A nanobody against a PE domain-containing protein from Methylococcaceae

The surface that the nanobody covered on this PE domain-containing protein was helical, with methionines, alanines and glycines lying among charged and polar side chains.

Target sequence: MNADPQQIVVLVDARTAAIEELDDSILMETAGVAMALDKLRESLDQVAAHLDNREFEKASHVGYQDVAHNFVFVQRTLAGLQTAVHQKEALISSIAEAAHAAYEDVAPHVERRMQSAVKKSGVPVTHDNLD

Starting nanobody: EVQLVESGGGLVQPGRSLTLSCAASGFSIEDQEMGWYRQAPGKQRELVAAIYDDSTWYADSVKGRFTISRDNAKNSIYLQMNSLRPEDTALYYCAIFDYTEVAGGTYRVDNYWGQGTQVTVSS

Computed backbone of the complex, before any changes:
Amino acid sequence: MNADPQQIVVLVDARTAAIEELDDSILMETAGVAMALDKLRESLDQVAAHLDNREFEKASHVGYQDVAHNFVFVQRTLAGLQTAVHQKEALISSIAEAAHAAYEDVAPHVERRMQSAVKKSGVPVTHDNLD
Amino acid sequence: EVQLVESGGGLVQPGRSLTLSCAASGFSIEDQEMGWYRQAPGKQRELVAAIYDDSTWYADSVKGRFTISRDNAKNSIYLQMNSLRPEDTALYYCAIFDYTEVAGGTYRVDNYWGQGTQVTVSS
Repeated sequence: MNADPQQIVVLVDARTAAIEELDDSILMETAGVAMALDKLRESLDQVAAHLDNREFEKASHVGYQDVAHNFVFVQRTLAGLQTAVHQKEALISSIAEAAHAAYEDVAPHVERRMQSAVKKSGVPVTHDNLD
Repeated sequence: EVQLVESGGGLVQPGRSLTLSCAASGFSIEDQEMGWYRQAPGKQRELVAAIYDDSTWYADSVKGRFTISRDNAKNSIYLQMNSLRPEDTALYYCAIFDYTEVAGGTYRVDNYWGQGTQVTVSS
């Protein structure tokens, strides 16, 4: 099956644009993970401070309110980042598959033209002097 | 319906300050992760600053010069931009990322963007 090179270029361009949108999401998710971890660390420090002062009811309250909430935010941001990264990997793989298909469609024709040109002229050819 | 409207852009000289505003409607910003992106002509959009609750994040290129803040009563976030440089010239967008759990701990992320406000820093 021979793919039209122009259709492959259009396909690659569309998938590259989709990757750029995913890159925007990955930037926000990465910032979100950093913020979530900072919030979690802060609430854990509060629990530790209350425990050091033997304020066990306050430590439990911070644990149920702040630590649990911040842990859910960590989980949510990590899951979102993981999803975006997996989607990007799939798009990259599909671009690589399209590029490979285009190469396999063209490669036999280029090799025959190079051999014919070399035999006729005796001058080696490169990709730069073949179109 | 979720809408984000940026304002406060303009033409300023290097070293001056601007404050950008992003007014949200159709949802409460209180428990949302929001941020400011910018896009210069011919470049990819970059994340400048983000806020969730009272936690903030800044890109290295603006850290110490820009400050993001939130006002829940006005349902708005702000970007205070000090010591502006010509390389800060860009279209600035407010964005929100809404996470929805679908199944088995998997999340769908929906992105909402404003139309942007232009900041031009030039002599």

All structures and outcomes were computed rather than measured, with changes in binding judged from each variant's predicted interface. Residues are numbered sequentially along each chain, not by an antibody convention. Each candidate was made from, and compared with, the best design so far, called the incumbent.

Candidate 1. Tyr99→Thr/Tyr107→Asn, in the binder's CDR3 loop, was strongly disfavored by the calculation. Tyr99 had hydrogen-bonded to target Glu29, both rings had rested against target Arg76, and Tyr107 had also reached target Ala79. The variant could not be placed reliably. Short polar side chains probably covered less surface, though neither mutation could be blamed alone.

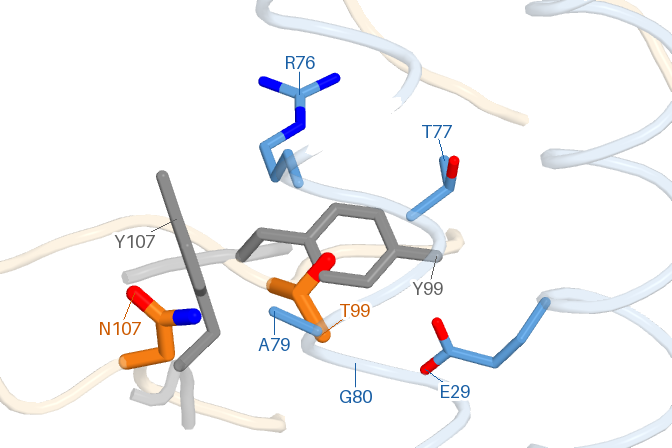
Tyr99→Thr/Tyr107→Asn overlaid on the earlier pose, with old side chains gray, new ones orange, and target residues, including Glu29, Arg76 and Ala79, blue. Dashes in these pictures mark polar contacts in a single prediction; a bond that most other predictions lack is treated as absent in the text.

Candidate 2. With Tyr52→Glu in CDR2, the modelled interface deteriorated sharply. The tyrosine had lain against target Met35 and Phe73 and hydrogen-bonded to His69. No dependable pose emerged, plausibly because a carboxylate was a poor substitute for a ring between nonpolar neighbors.

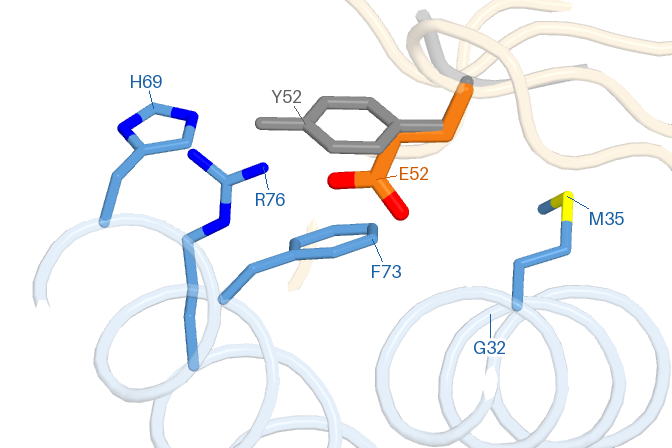
Tyr52→Glu overlaid on the earlier pose, near target Met35, His69 and Phe73.

Candidate 3. Asp31→Gly/Phe97→Val, in CDR1 and CDR3, was predicted to be very harmful. Asp31 had only grazed target Arg76, whereas Phe97 had packed against target Ser25 and Met28. The new binding geometry was uncertain. Valine may have left a gap, or glycine may have loosened its loop.

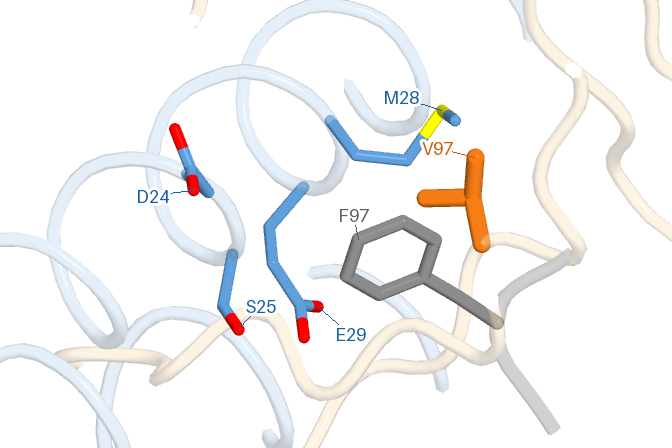
Phe97→Val overlaid on the earlier pose, near target Ser25 and Met28.

Candidate 4. Phe97→Trp made the modelled interaction much weaker. No trustworthy arrangement replaced the phenylalanine's contacts with target Ser25 and Met28. Aromatic character was apparently insufficient here, and the double ring may have been too bulky.

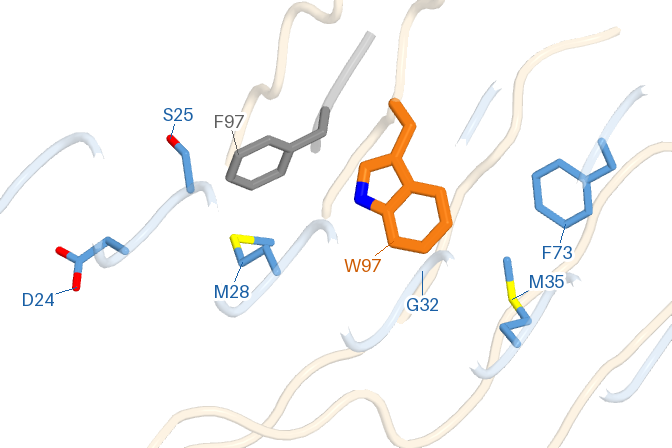
Phe97→Trp with target Asp24, Ser25 and Met28.

Candidate 5. Ser55→Arg, in CDR2, was heavily disfavored. Serine had fitted against target Met35 and Lys39. Arginine's contacts could not be established, but a long cationic side chain could have crowded this spot and repelled the lysine.

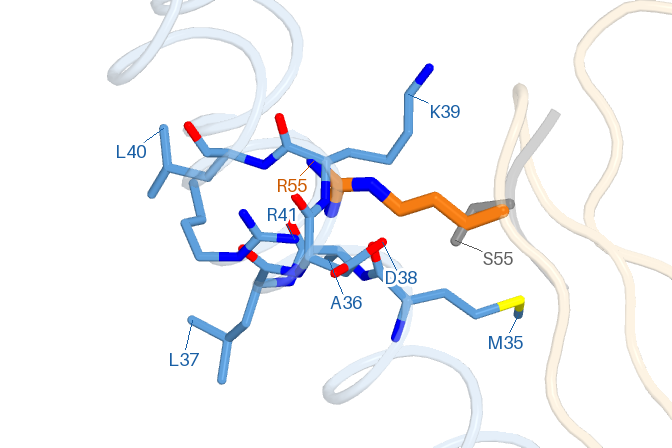
Ser55→Arg overlaid on the earlier pose, near target Met35 and Lys39.

Candidate 6. After Tyr52→Pro, the modelled interface was far poorer. The aromatic side chain that had met target Met35, His69 and Phe73 was gone, and the complex was left ill defined. Proline probably lacked the reach and may also have distorted CDR2.

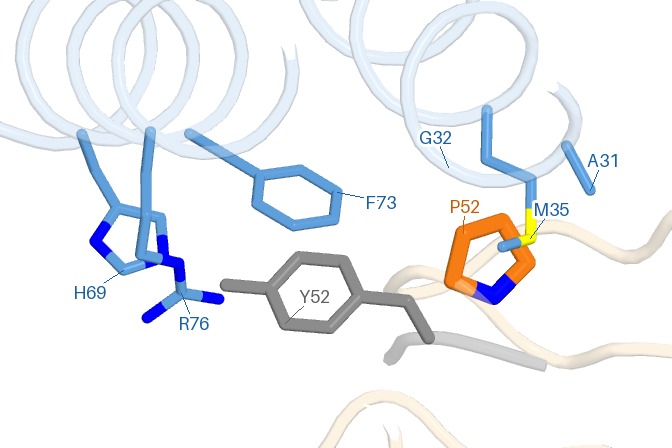
Tyr52→Pro overlaid on the earlier pose, near target Met35, His69 and Phe73.

Candidate 7. Trp57→Val/Tyr107→Trp, in CDR2 and CDR3, greatly weakened the modelled interaction. Trp57 had covered target Ala31 and Met35, and Tyr107 had leaned on target Arg76 and Ala79. With two mutations and no reliable pose, lost nonpolar coverage at one site could not be separated from added bulk at the other.

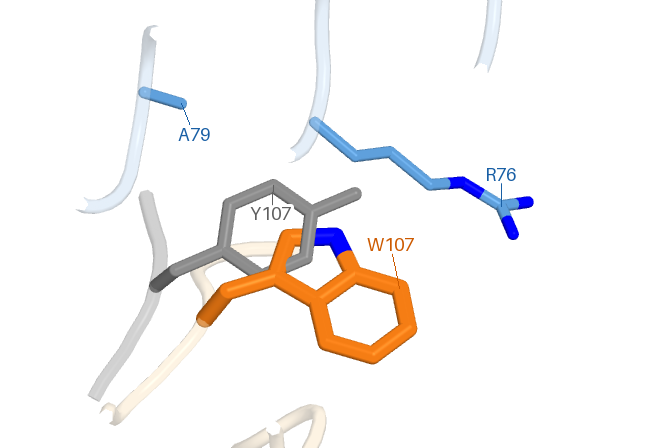
Tyr107→Trp with target Arg76 and Ala79.

Candidate 8. Asp53→Thr, in CDR2, was predicted to be harmless but no advance, so the starting design remained the incumbent. Aspartate's salt bridge to target Lys39 gave way to a glancing contact, while binder Ser55 gained a hydrogen bond to the backbone of target Met35. The new bond may have compensated, or the salt bridge may have contributed little.

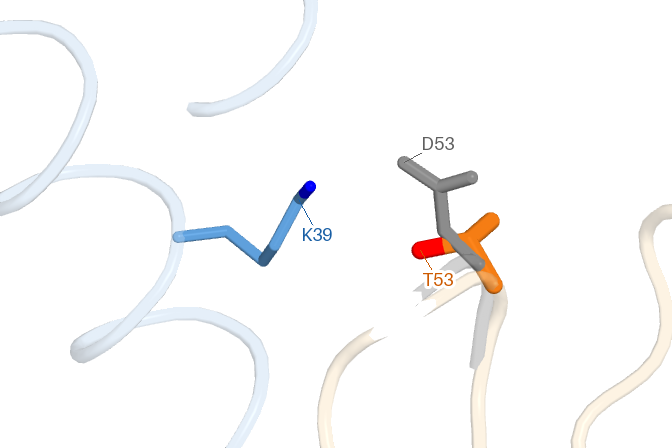
Asp53→Thr with target Lys39.

Candidate 9. Tyr52→Phe was disfavored, though less severely than the earlier mutations there. Phenylalanine kept the ring but lacked the hydroxyl for bonding to target His69, and its placement was uncertain. In this background, both ring and hydroxyl seemed to contribute.

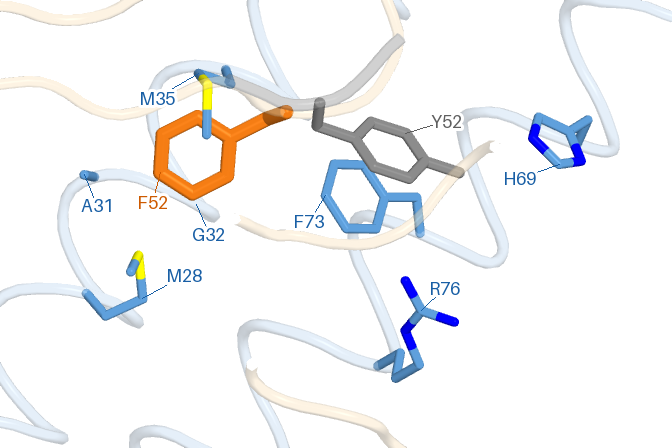
Tyr52→Phe overlaid on the earlier pose, near target Met35, His69 and Phe73.

Candidate 10. With Phe97→His/Tyr107→Arg in CDR3, the modelled interface improved, and this candidate became the incumbent. Histidine kept the packing against target Ser25 and Met28 and added a hydrogen bond to Glu29, while Arg107 only brushed target Thr83. Binder Tyr99 lost its hold on Glu29, and binder Ala50 eased off target Met35. A compact polar ring plausibly suited the nearby carboxylate, but neither mutation was tested alone.

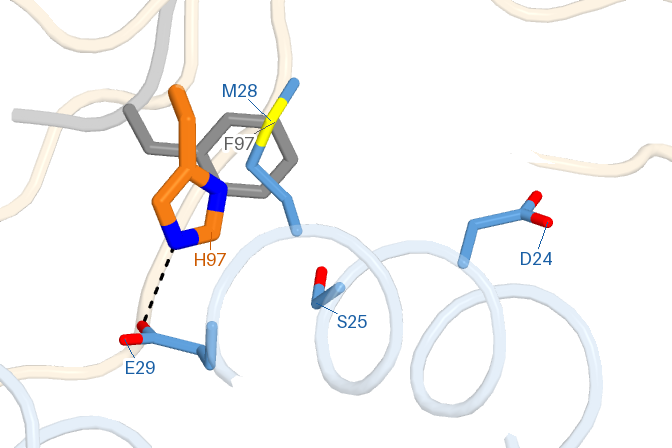
Phe97→His with target Ser25, Met28 and Glu29.

Candidate 11. Ala50→Gly, in CDR2, was predicted to be very harmful. Alanine had made only faint contact with target Met28, Ala31 and Met35, and the variant had no convincing pose. Those contacts did not explain so large a loss, though glycine's flexibility may have mattered.

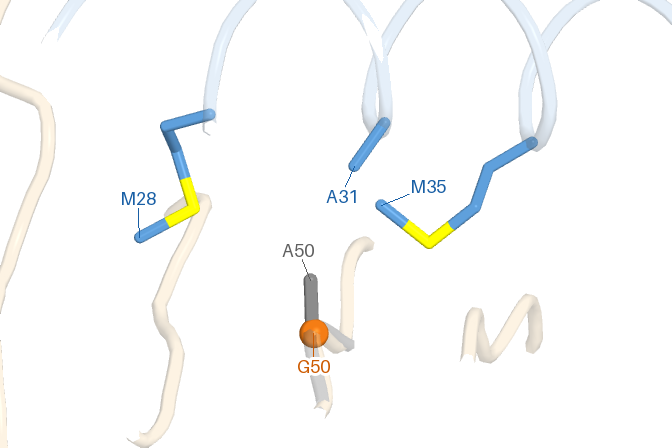
Ala50→Gly overlaid on the earlier pose, near target Met28, Ala31 and Met35.

Candidate 12. Gly35→Asp/Asp53→Asn, in CDR1 and CDR2, made the modelled interface deteriorate badly. Binder Gly35 had just reached target Met28, and Asp53 had paired with target Lys39. The new contacts were unresolved. Since threonine had been tolerated at position 53, a charge beside the methionine was the likelier, though unproven, cause.

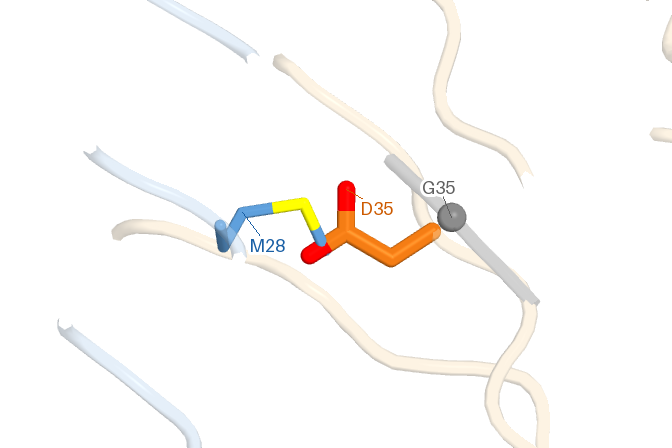
Gly35→Asp overlaid on the earlier pose, near target Met28.

Candidate 13. Glu33→Leu, in CDR1, was favored by the calculation and carried forward. Glutamate had touched target Met28 and Met35 and hydrogen-bonded to the Gly32 backbone, whereas leucine settled against Met28 and Glu29. Removing a negative charge near target Glu29 while offering the methionine a nonpolar partner probably helped. Elsewhere, binder Tyr99 reached target Thr83 and binder Trp113 bonded to target Glu21, while Tyr52 left Met35 and Asp53 lost its salt bridge.

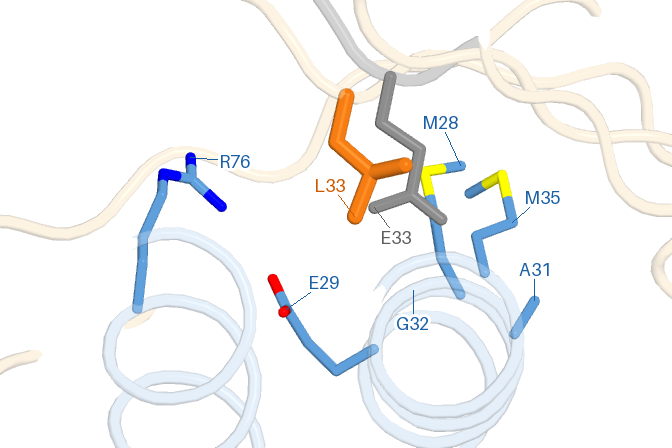
Glu33→Leu with target Met28, Glu29, Gly32 and Met35.

Candidate 14. Arg107→Tyr/Asn111→Arg, in CDR3, left the modelled interaction about the same and was not kept. Position 107 traded target Thr83 and Gln87 for Gln75, Arg76 and Ala79. Position 111 still hydrogen-bonded to target Ser25 but exchanged Glu21 for Gln87. Packing by binder Tyr99 and Val109 also shifted, and the gains and losses may have cancelled.

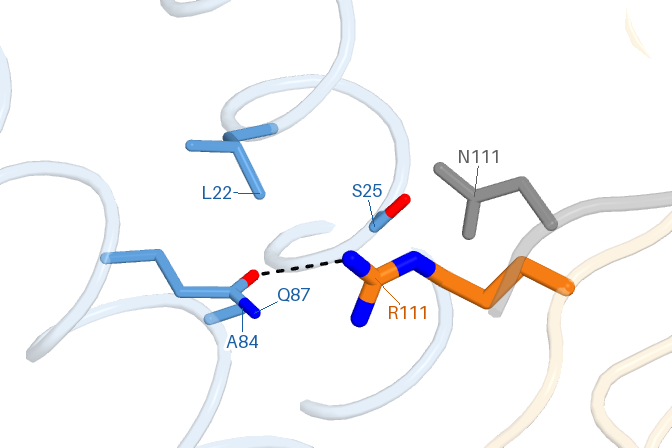
Asn111→Arg near target Ser25 and Gln87, with the old binder overlaid on the new pose.

Candidate 15. Asn111→Tyr strengthened the modelled interaction, giving a new incumbent. Asparagine had hydrogen-bonded to target Glu21 and Ser25. Tyrosine instead nestled against target Leu22, Ser25, Thr83 and Ala84 and bonded to the backbone of Gly80 and Ala84. A ring spanning both helical stretches, anchored by its hydroxyl, seemingly outweighed the packing that binder Tyr99 and Val109 lost there. Binder Tyr52 also gained a hydrogen bond to target Arg76.

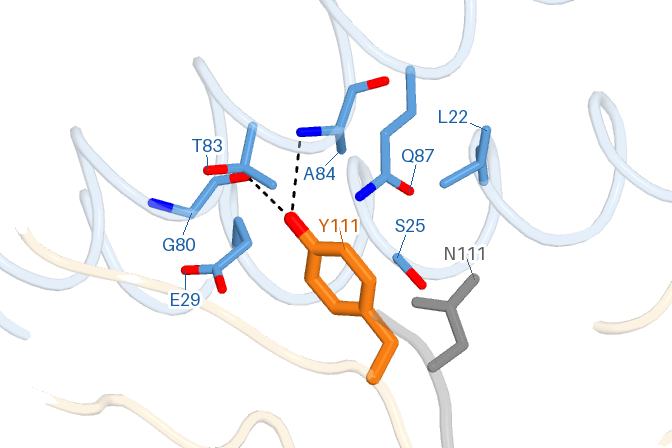
Asn111→Tyr near target Leu22, Gly80 and Ala84, with the old binder overlaid on the new pose.

Candidate 16. Leu33→Met/Tyr52→Phe was neither favored nor disfavored, and the incumbent stayed. Methionine kept leucine's contacts with target Met28 and Glu29 but not Gly32. Phenylalanine gave up the bond to target Arg76 and added Met35 and Thr77 to its contact with Phe73. Binder Asp31 and Asp53 lost hydrogen bonds, while Tyr111 gained one to target Gln87. Extra packing may have offset the missing hydroxyl in this background.

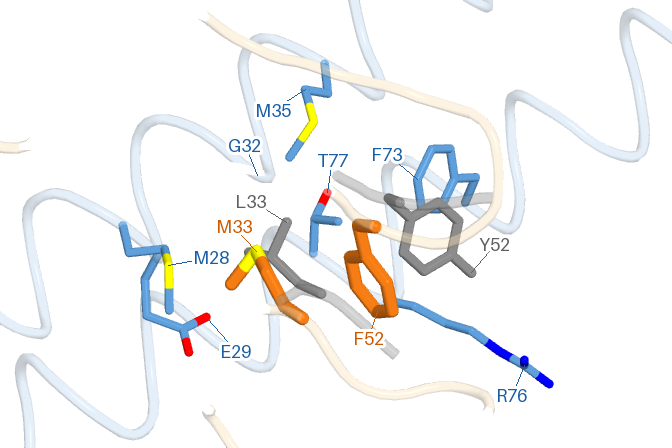
Leu33→Met/Tyr52→Phe with target Met28, Met35, Phe73 and Arg76.

Candidate 17. Gly104→Pro, in CDR3, was predicted to be neutral and was not adopted. Neither residue made lasting contact with the target, which probably explained why a stiffer backbone mattered so little.

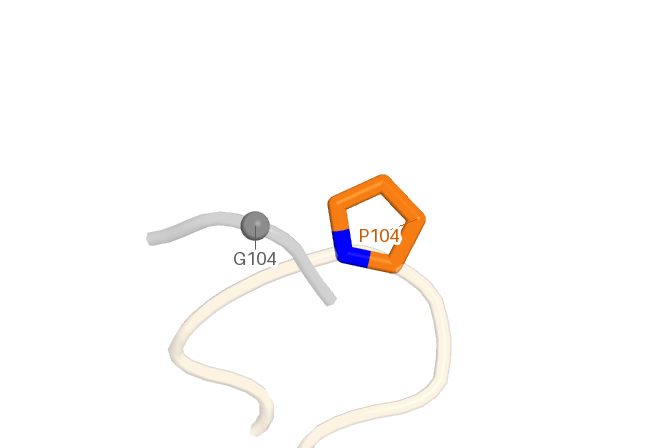
Gly104→Pro, with the old binder overlaid on the new pose and no target residue close enough to draw.

The best design overall was candidate 15, which carried Glu33→Leu/Phe97→His/Tyr107→Arg/Asn111→Tyr. The calculation strongly favored it over the start, although confidence in its predicted interface was only moderate.

Final nanobody: EVQLVESGGGLVQPGRSLTLSCAASGFSIEDQLMGWYRQAPGKQRELVAAIYDDSTWYADSVKGRFTISRDNAKNSIYLQMNSLRPEDTALYYCAIHDYTEVAGGTRRVDYYWGQGTQVTVSS

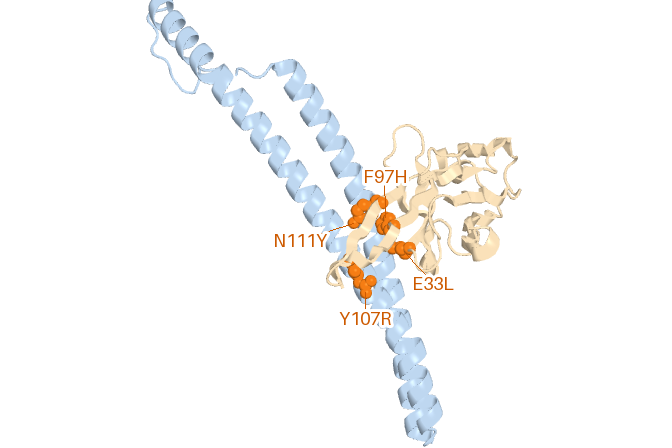
The final complex, with the target pale blue, the binder pale orange, and side chains that differ from the start as orange spheres.

On this target, the predictions favored nonpolar cover for Met28 and Met35, with hydrogen bonds around them. In the binder, that meant an uncharged, nonpolar side chain at position 33, a tyrosine at 111 reaching the target's backbone, and an aromatic ring at 52, where tyrosine was the safer choice. A compact ring appeared to suit 97, with histidine favored alongside Arg107. Binder Trp57 lay over target Ala31 and Met35, and binder Tyr99 met target Glu29 and Arg76, though each was mutated only in a pair. Framework Tyr37, Arg45, Leu47 and Trp113 gathered around target Asp24 and Met28, and binder Asp54 paired with target Lys39, all untested.

The predictions argued against glutamate or proline at binder position 52, tryptophan at 97, arginine at 55 and glycine at 50. Less directly, paired mutations warned against a charge at 35 and against replacing the rings at 57, 97 or 99 with small side chains.